The surface this binder covers, on an anti-sigma factor from Actinomycetota, is mostly helical: a run of acidic side chains, a hydrophobic patch and a few arginines. The binder is an antibody Fv, and its heavy and light chains are each numbered sequentially, not by an antibody scheme.

Target sequence: MKADEITLTMPRDRAFYTVAHLVLGGLGIRLNLTIENLEDLQLALDAVLERVRETDEVTITLRLKGGEIETAIGPMRDGVGDELEASGGEEVGLRRILDTLVDRVELSPGEGGDWVKLTKAVEVRSE

Starting design: VH: QVQLVQSGAEVKKPGASVKVSCKAFGYGSTIKMLHWVRQAPGQGLEWVGWILNDDSVTNYAQKFQGRVTMTRDTSISTAYMELSRLRSDDTAVYYCARLAPGIYAFDIWGQGTMVTVSS VL: DIQMTQSPSSVSASVGDRVTIACRASESISNYLNWYQQRPGKAPQLLIYAANILQSGVPSRFSGSGSGTDFTLTINSLQPEDFATYYCQQSDLYSATFGGGTKLEIK

In silico complex, binder last:
């Protein structure tokens, strides 16, 4: 099955993050995602969006491939790598939150800086 | 739509513990991130902390560190907040609330649980 | 830590009046501010998110404005059901900070 890809470039503004959530919801319907998987992805997206580079825009790429949804968000502000590796006393770090919600969290170079890629395995249908 | 229904009022003595429950009902009743907020009589709203799904990832306000424990039983769609070593200034209504994804606001609240701490 | 300061702490007004309630953040929070209404004996209810966007079902007599550190909730033409306590809240995924509240009382 060929992968689908949706790219969203939008203002860095919480009022517009609802658009990203609507797109994710629509993808969830198309792929028959469970409510649990959809809410996991939505919360993970929110956690990462709080870390985007302080510019006018943010870009989100959603890709379905091989029973997985990949979500790439960027460009990130400097220091997100350190935040992903942070271990703190009583505060929960970003990586621990994300690891609860998705299966894989990667930081990679991209246009305008580093990008966070979230990968979550989903069951799109049974045979 | 989701509804949050909390356990009934509790009366406790200083030094005891209390465990308040919050059960989710309705379509999509799995709540991934649930917050707890309290309100002392005649006072404002005070954030206590939140809990994520069945991994029990939590974050507590500094004031409550070491005294509060949040847990979940996802098999019955129920979250719990336990507060230990109670004192009279813990007397409050305790609310659970859902943080709506994308807008970062509490759009669904439980009805509240009155916890009274008195001798 | 962000501090949220509401003023006034209470206000008396009559049905039909216009009322404004202020909320100030100790540092810039952009438009990351929510408003809640709490009627006596009830849980809070969301009115406004992102400083100025009305929650579904909220009457248009409510409006929000502001950005950065200074925010305002305005109620035009007060109705009997509007006599309640109003809270601002710094919107955040990881925590929540509420203002002290403003009690709106019938004159």
């Amino acid at each position: 099955m060929k992968a689908d890809e949706i790219t969203l470039t939008m203002p860095r503004d919480r009022a517009f993050y609802t658009v990203a959530h609507l797109v994710l919801g629509g993808l969830g319907i198309r792929l028959n995602l469970t409510i649990e998987n959809l809410e996991d992805l939505q919360l993970a997206l929110d956690a990462v969006l709080e870390r985007v580079r302080e510019t006018d825009e943010v870009t989100i790429t959603l890709r379905l491939k091989g029973g997985e949804i990949e979500t790439a968000i960027g460009p990130m502000r400097d220091g997100v790598g350190d935040e992903l590796e942070a271990s703190g006393g009583e505060e929960v770090g970003l990586r621990r939150i994300l690891d609860t919600l998705v299966d894989r969290v990667e930081l990679s170079p991209g246009e305008g800086g580093d990008w966070v890629k979230l990968t979550k395995a989903v069951e799109v249908r049974s045979e | 739509q989701v509804q949050l229904v909390q356990s009934g009022a509790e009366v406790k003595k200083p030094g005891a513990s209390v465990k308040v429950s919050c059960k989710a009902f309705g379509y999509g009743s799995t709540i991934k991130m649930l917050h707890w907020v309290r309100q002392a009589p005649g006072q404002g709203l005070e954030w206590v902390g939140w809990i994520l799904n069945d991994d029990s990832v939590t974050n507590y306000a500094q004031k409550f560190q070491g005294r509060v424990t949040m847990t979940r039983d996802t098999s019955i769609s129920t979250a719990y907040m336990e507060l230990s070593r109670l004192r009279s200034d813990d007397t409050a209504v305790y609310y659970c609330a859902r943080l709506a994804p994308g807008i970062y606001a509490f759009d669904i609240w439980g009805q509240g649980t009155m916890v009274t701490v008195s001798s | 830590d962000i501090q949220m300061t509401q003023s006034p702490s209470s206000v008396s007004a009559s049905v039909g009046d216009r009322v404004t309630i202020a909320c100030r953040a100790s540092e810039s929070i952009s438009n990351y501010l929510n408003w809640y209404q709490q009627r006596p004996g009830k849980a809070p209810q969301l009115l406004i998110y992102a400083a100025n966007i009305l929650q579904s079902g909220v009457p248009s007599r409510f409006s929000g404005s502001g950005s950065g550190t200074d925010f305002t909730l305005t109620i035009n033409s007060l109705q009997p059901e509007d006599f309640a306590t109003y809270y601002c809240q710094q919107s955040d995924l990881y925590s929540a900070t509420f203002g002290g509240g403003t009690k709106l009382e019938i004159k």

At the outset, heavy W50, L52 and V57 in CDR-H2 cover the patch around target V92, I97 and T100. Heavy K32 forms salt bridges with target E36 and D40, CDR-H3 hydrogen-bonds to target D46, and the light chain gathers around target R14. Every structure and every effect on binding described here comes from computation, not from experiment. Each mutant is made from, and compared with, the best design so far, the incumbent.

## Heavy D55S

The heavy D55S mutation leaves predicted binding essentially unchanged. This CDR-H2 aspartate only grazes target T100, and serine does the same, so the charge seems to matter little. Heavy L52 picks up target L101 without evident benefit, and the starting design stays.

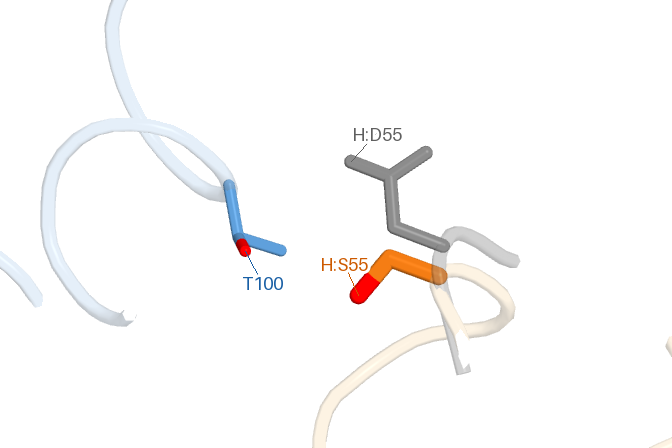
Heavy D55S beside target T100, with the old side chain gray, the new one orange and the target blue. Here and below, any dashes link polar atoms that lie close in one sampled model; the discussion ignores those that don't recur across predictions.

## Light Y32W

Light Y32W, in CDR-L1, gives neither a better nor a poorer predicted binder and is not kept. Tryptophan lies against target R14 as tyrosine does. Across the interface, the heavy chain gains contacts with target T100 and V92 but gives up packing against I35 and D40.

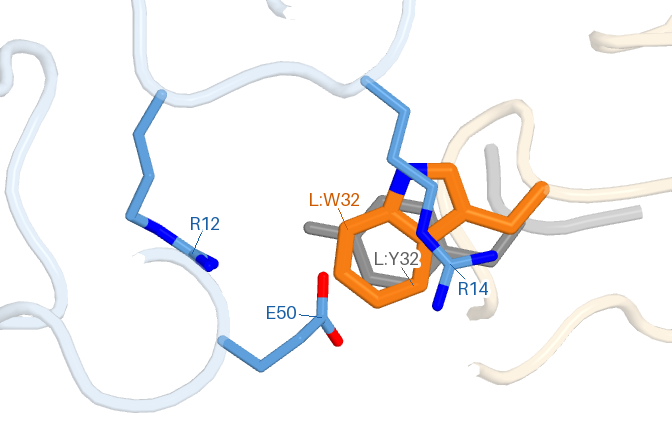
Light Y32W with target R12, R14 and E50.

## Heavy N59F and light N31T

Together, heavy N59F and light N31T are predicted to impair binding. The CDR-H2 phenylalanine reaches target V92, where asparagine has no stable partner, but the CDR-L1 threonine forfeits a hydrogen bond to target D13. Heavy W50 also comes off target I97, although heavy L52 and N53 gain contacts nearby. Either mutation could be responsible, and both are dropped.

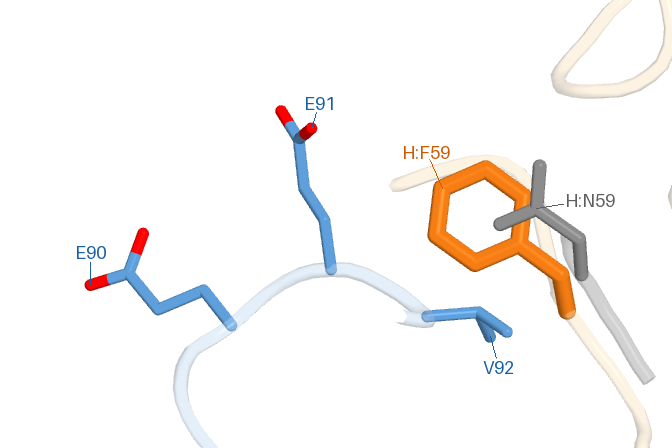
Heavy N59F with target E90, E91 and V92.

## Light Y32R and light S91W

The mutant carrying light Y32R and light S91W is a far poorer predicted binder. In the incumbent both positions address target R14, the tyrosine by packing and the CDR-L3 serine by a hydrogen bond. The mutant cannot be placed reliably on the target, so its contacts are unknown. Tryptophan may be too bulky for the serine's place, but the mutations are not tested apart.

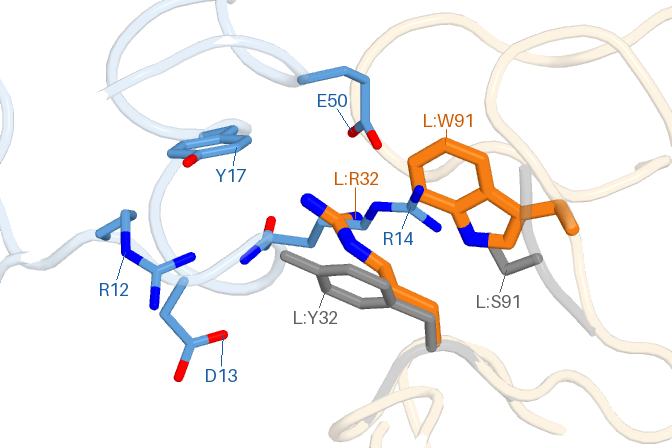
Light Y32R and S91W laid onto the earlier design's pose, with target R12, D13, R14, Y17 and E50.

## Light Y94S

Predicted binding holds steady with light Y94S, which is not adopted. The CDR-L3 tyrosine rests on target R51 and I97, whereas serine makes no lasting contact. New hydrogen bonding and packing between heavy N53 and target T100 may offset the loss, or the ring may simply contribute little.

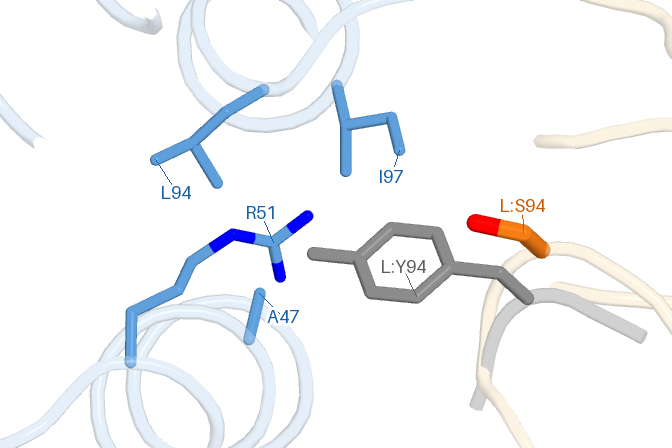
Light Y94S with target A47, R51, L94 and I97.

## Heavy G28I

Heavy G28I has no appreciable effect on predicted binding. The CDR-H1 glycine skims target I35 and E39, and isoleucine settles against I35. Meanwhile heavy K32 loses its salt bridge to target E36, so the gain and loss may cancel. The incumbent stands.

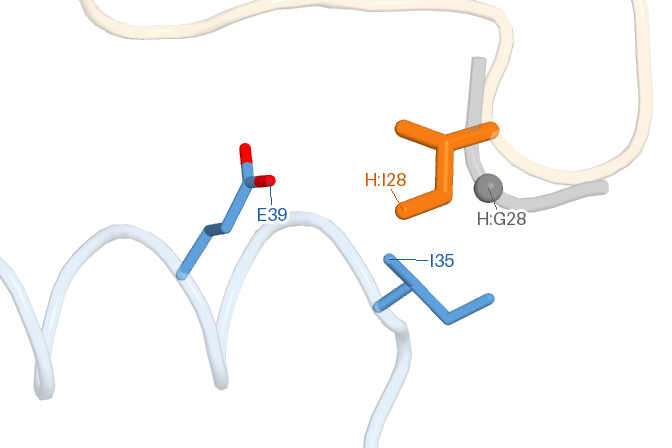
Heavy G28I with target I35 and E39.

## Heavy G102A

With heavy G102A, the design is about as good a predicted binder as before. The CDR-H3 glycine hydrogen-bonds through its backbone to target D46, while alanine instead leans on target H21. Light Y94 gains target A47 and light I53 loses target A15. The exchange looks even, and glycine stays.

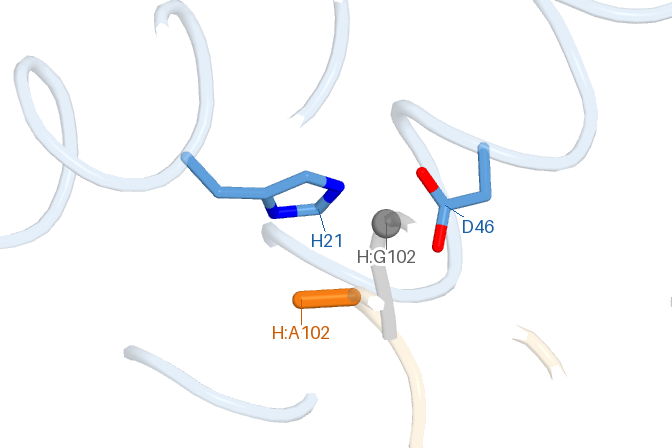
Heavy G102A with target H21 and D46.

## Heavy N59L

Heavy N59L makes a poorer predicted binder. The asparagine has no consistent target contact and leucine only brushes target V92, so the contacts do not explain the result. Since the mutant with phenylalanine here also fares worse, this position may prefer a small polar side chain, perhaps for the sake of the loop's shape.

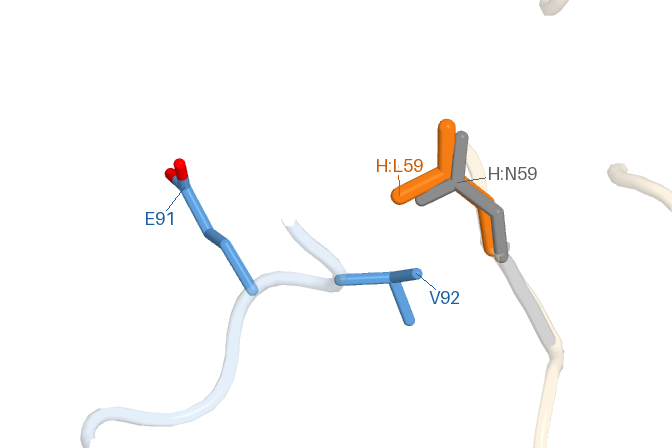
Heavy N59L with target E91 and V92.

## Light I53A

Light I53A is predicted to be neutral for binding and is set aside. Shortening this CDR-L2 side chain removes its contact with target A15, and nothing replaces it. That contact appears to be dispensable.

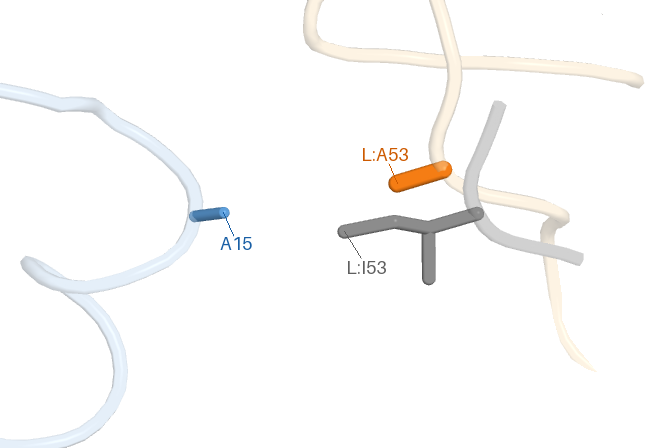
Light I53A with target A15.

## Heavy I103V

Heavy I103V leaves predicted binding much as it is. The CDR-H3 isoleucine only just reaches target T18, and valine has no regular partner. Heavy P101 gains target L43 as heavy Y27 lets go of target I35. The starting design is still the incumbent.

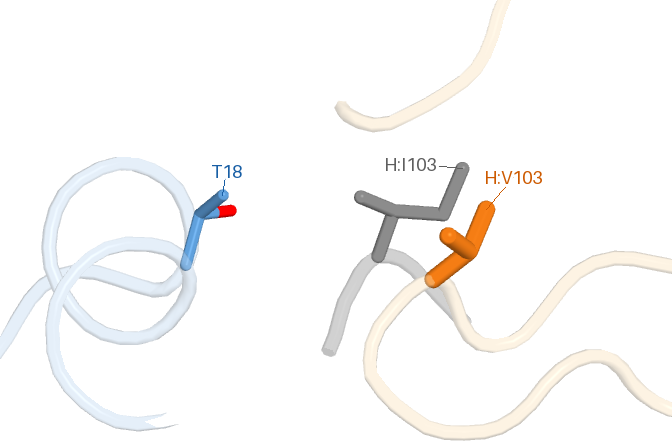
Heavy I103V with target T18.

## Heavy L52F

Heavy L52F is predicted to impair binding severely. The leucine sits against target I97 and T100, in the middle of the patch under CDR-H2, and with phenylalanine no dependable binding geometry emerges. My inference is that the fit here is too close to accept a larger, rigid ring.

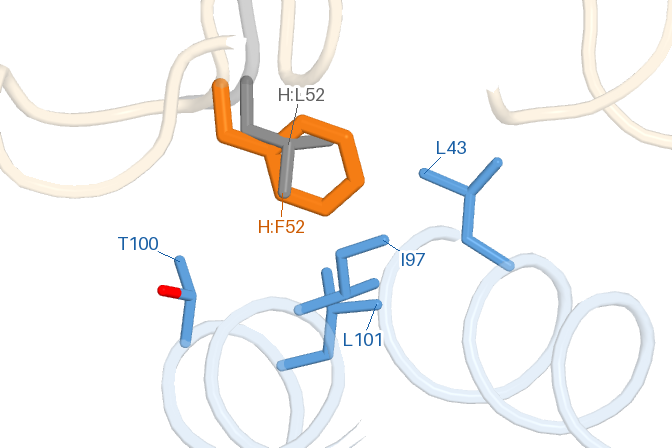
Heavy L52F with target L43, I97, T100 and L101.

## Heavy V57L and light Y32K

Combining heavy V57L with light Y32K yields a better predicted binder, which becomes the incumbent. Leucine retains the valine's contacts with target V92 and R96 and extends to I97. Lysine still lies along target R14, but also reaches target E50 and forms a salt bridge that tyrosine cannot. Around the hydrophobic patch, heavy N53, heavy N59 and light Y94 now meet target T100, V92 and G93, respectively.

Both mutations make chemical sense, one covering more nonpolar surface and the other answering a carboxylate. Because they arrive together, neither can claim the gain alone.

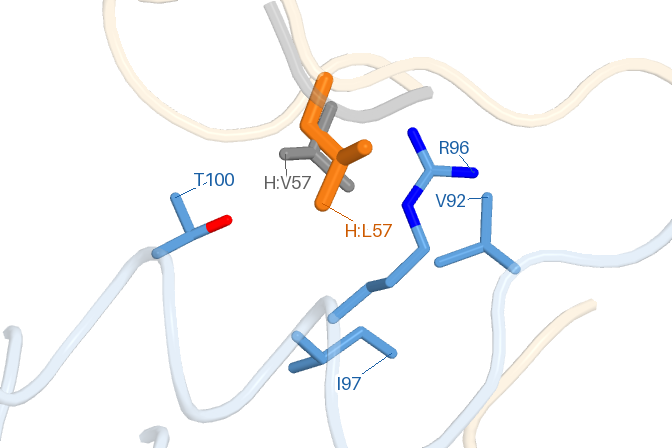
Heavy V57L with target V92, R96, I97 and T100.

## Heavy Y104D

Against the new incumbent, heavy Y104D is a poorer predicted binder. The CDR-H3 tyrosine spans target R14, D46 and E50. Aspartate abandons that packing and puts a negative charge near E50. Light D92 also ends up near that glutamate, light K32 stops packing against it, and light S91 loses its backbone hydrogen bond to target R14. Repulsion and lost surface probably both contribute, and the mutation is discarded.

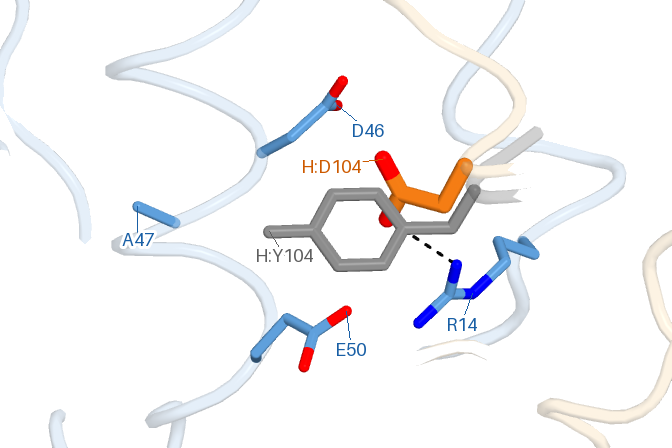
Heavy Y104D with target R14, D46, A47 and E50.

## Heavy K32R

Heavy K32R is predicted to improve binding and is carried forward. Like lysine, the CDR-H1 arginine lies across target E36 and E39 and pairs with D40, although the salt bridge to E36 disappears. Heavy P101 gains contact with target L43. The contacts alone do not clearly account for the improvement, but the broad guanidinium group may suit this acidic stretch better than a compact amine does.

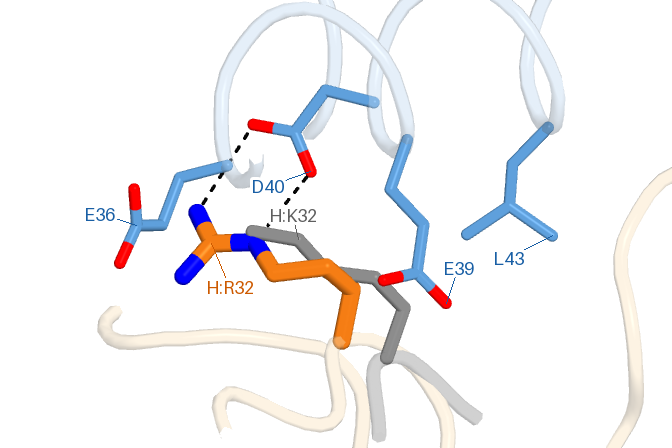
Heavy K32R with target E36, E39, D40 and L43.

## Heavy D55G

Heavy D55G makes no real difference to predicted binding and is not retained. In this incumbent the aspartate rests against target T100, and glycine gives that up. Together with the earlier serine, this suggests that the side chain adds little.

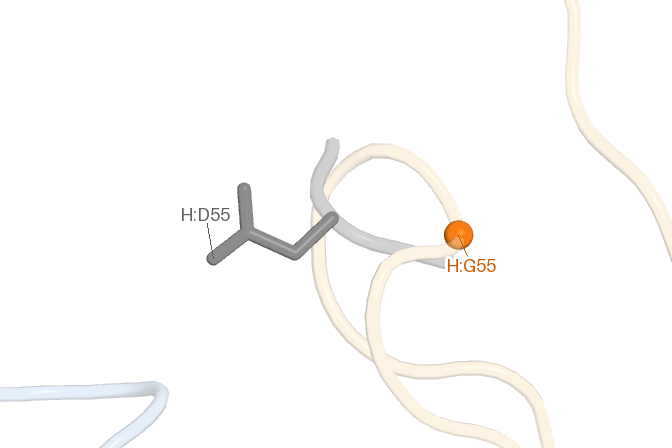
Heavy D55G, with the old binder laid onto the new pose and no target residue near enough to draw.

## Heavy T58L

The heavy T58L mutant is a comparable predicted binder, so the incumbent remains. Threonine and leucine alike make only glancing contact with target V92. Extra hydrophobic bulk at this CDR-H2 position apparently finds nothing to cover.

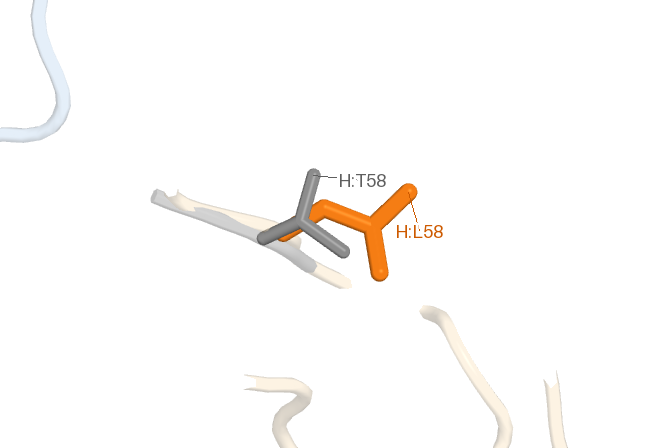
Heavy T58L, with no target residue near enough to draw.

## Heavy Y104L

With heavy Y104L, the design is a better predicted binder and takes over as incumbent. Leucine keeps the tyrosine's contacts with target R14, D46 and E50 and adds target Y17. Light L93 gains target D46 and loses target I97. Set beside the aspartate result, this suggests that the site wants uncharged bulk against the nonpolar parts of these side chains, and needs neither a ring nor a hydroxyl.

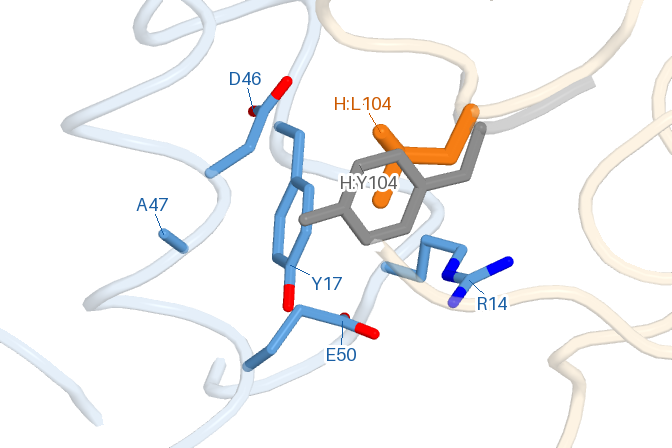
Heavy Y104L with target R14, Y17, D46, A47 and E50.

## The final design

The best design carries heavy K32R, V57L and Y104L together with light Y32K. It is a far better predicted binder than the starting design, and its interface is modelled with confidence.

Final design: VH: QVQLVQSGAEVKKPGASVKVSCKAFGYGSTIRMLHWVRQAPGQGLEWVGWILNDDSLTNYAQKFQGRVTMTRDTSISTAYMELSRLRSDDTAVYYCARLAPGILAFDIWGQGTMVTVSS VL: DIQMTQSPSSVSASVGDRVTIACRASESISNKLNWYQQRPGKAPQLLIYAANILQSGVPSRFSGSGSGTDFTLTINSLQPEDFATYYCQQSDLYSATFGGGTKLEIK

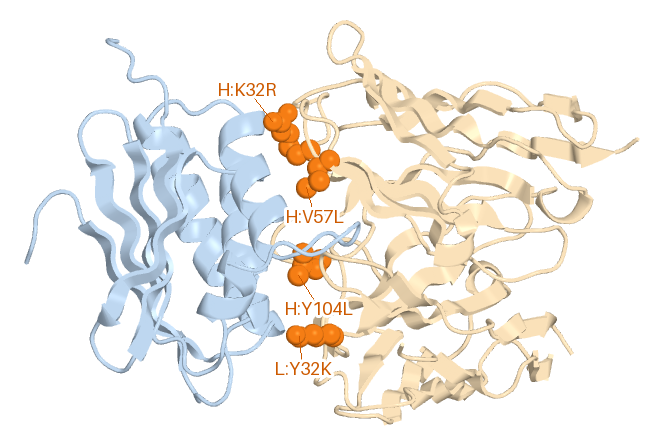
The whole final complex, with the target pale blue, the binder pale orange and the side chains that differ from the start as orange spheres.

## What this target wants

The predictions favor well-fitted aliphatic side chains over the patch formed by target V92, I97, T100 and L101. Leucines at heavy 52 and 57 cover it alongside heavy W50, with the caveat that heavy L57 is tested only together with light K32. Leucine is also favored at heavy 104, among target R14, Y17, D46 and E50.

Opposite the acidic residues, the predictions favor positive charge: arginine at heavy 32 for target D40, and plausibly lysine at light 32 for target E50, despite nearby target R14 and R53. In the final model heavy R98 also pairs with target E39, while light N31 and S91 hydrogen-bond to target D13 and R14.

They argue against phenylalanine at heavy 52, negative charge at heavy 104 and larger hydrophobic residues at heavy 59, as well as the combination of light R32 and W91. Heavy 28, 55, 58, 102 and 103 and light 53 and 94 tolerate the mutations tried without gaining from them, so a new contact does not by itself make a better predicted binder.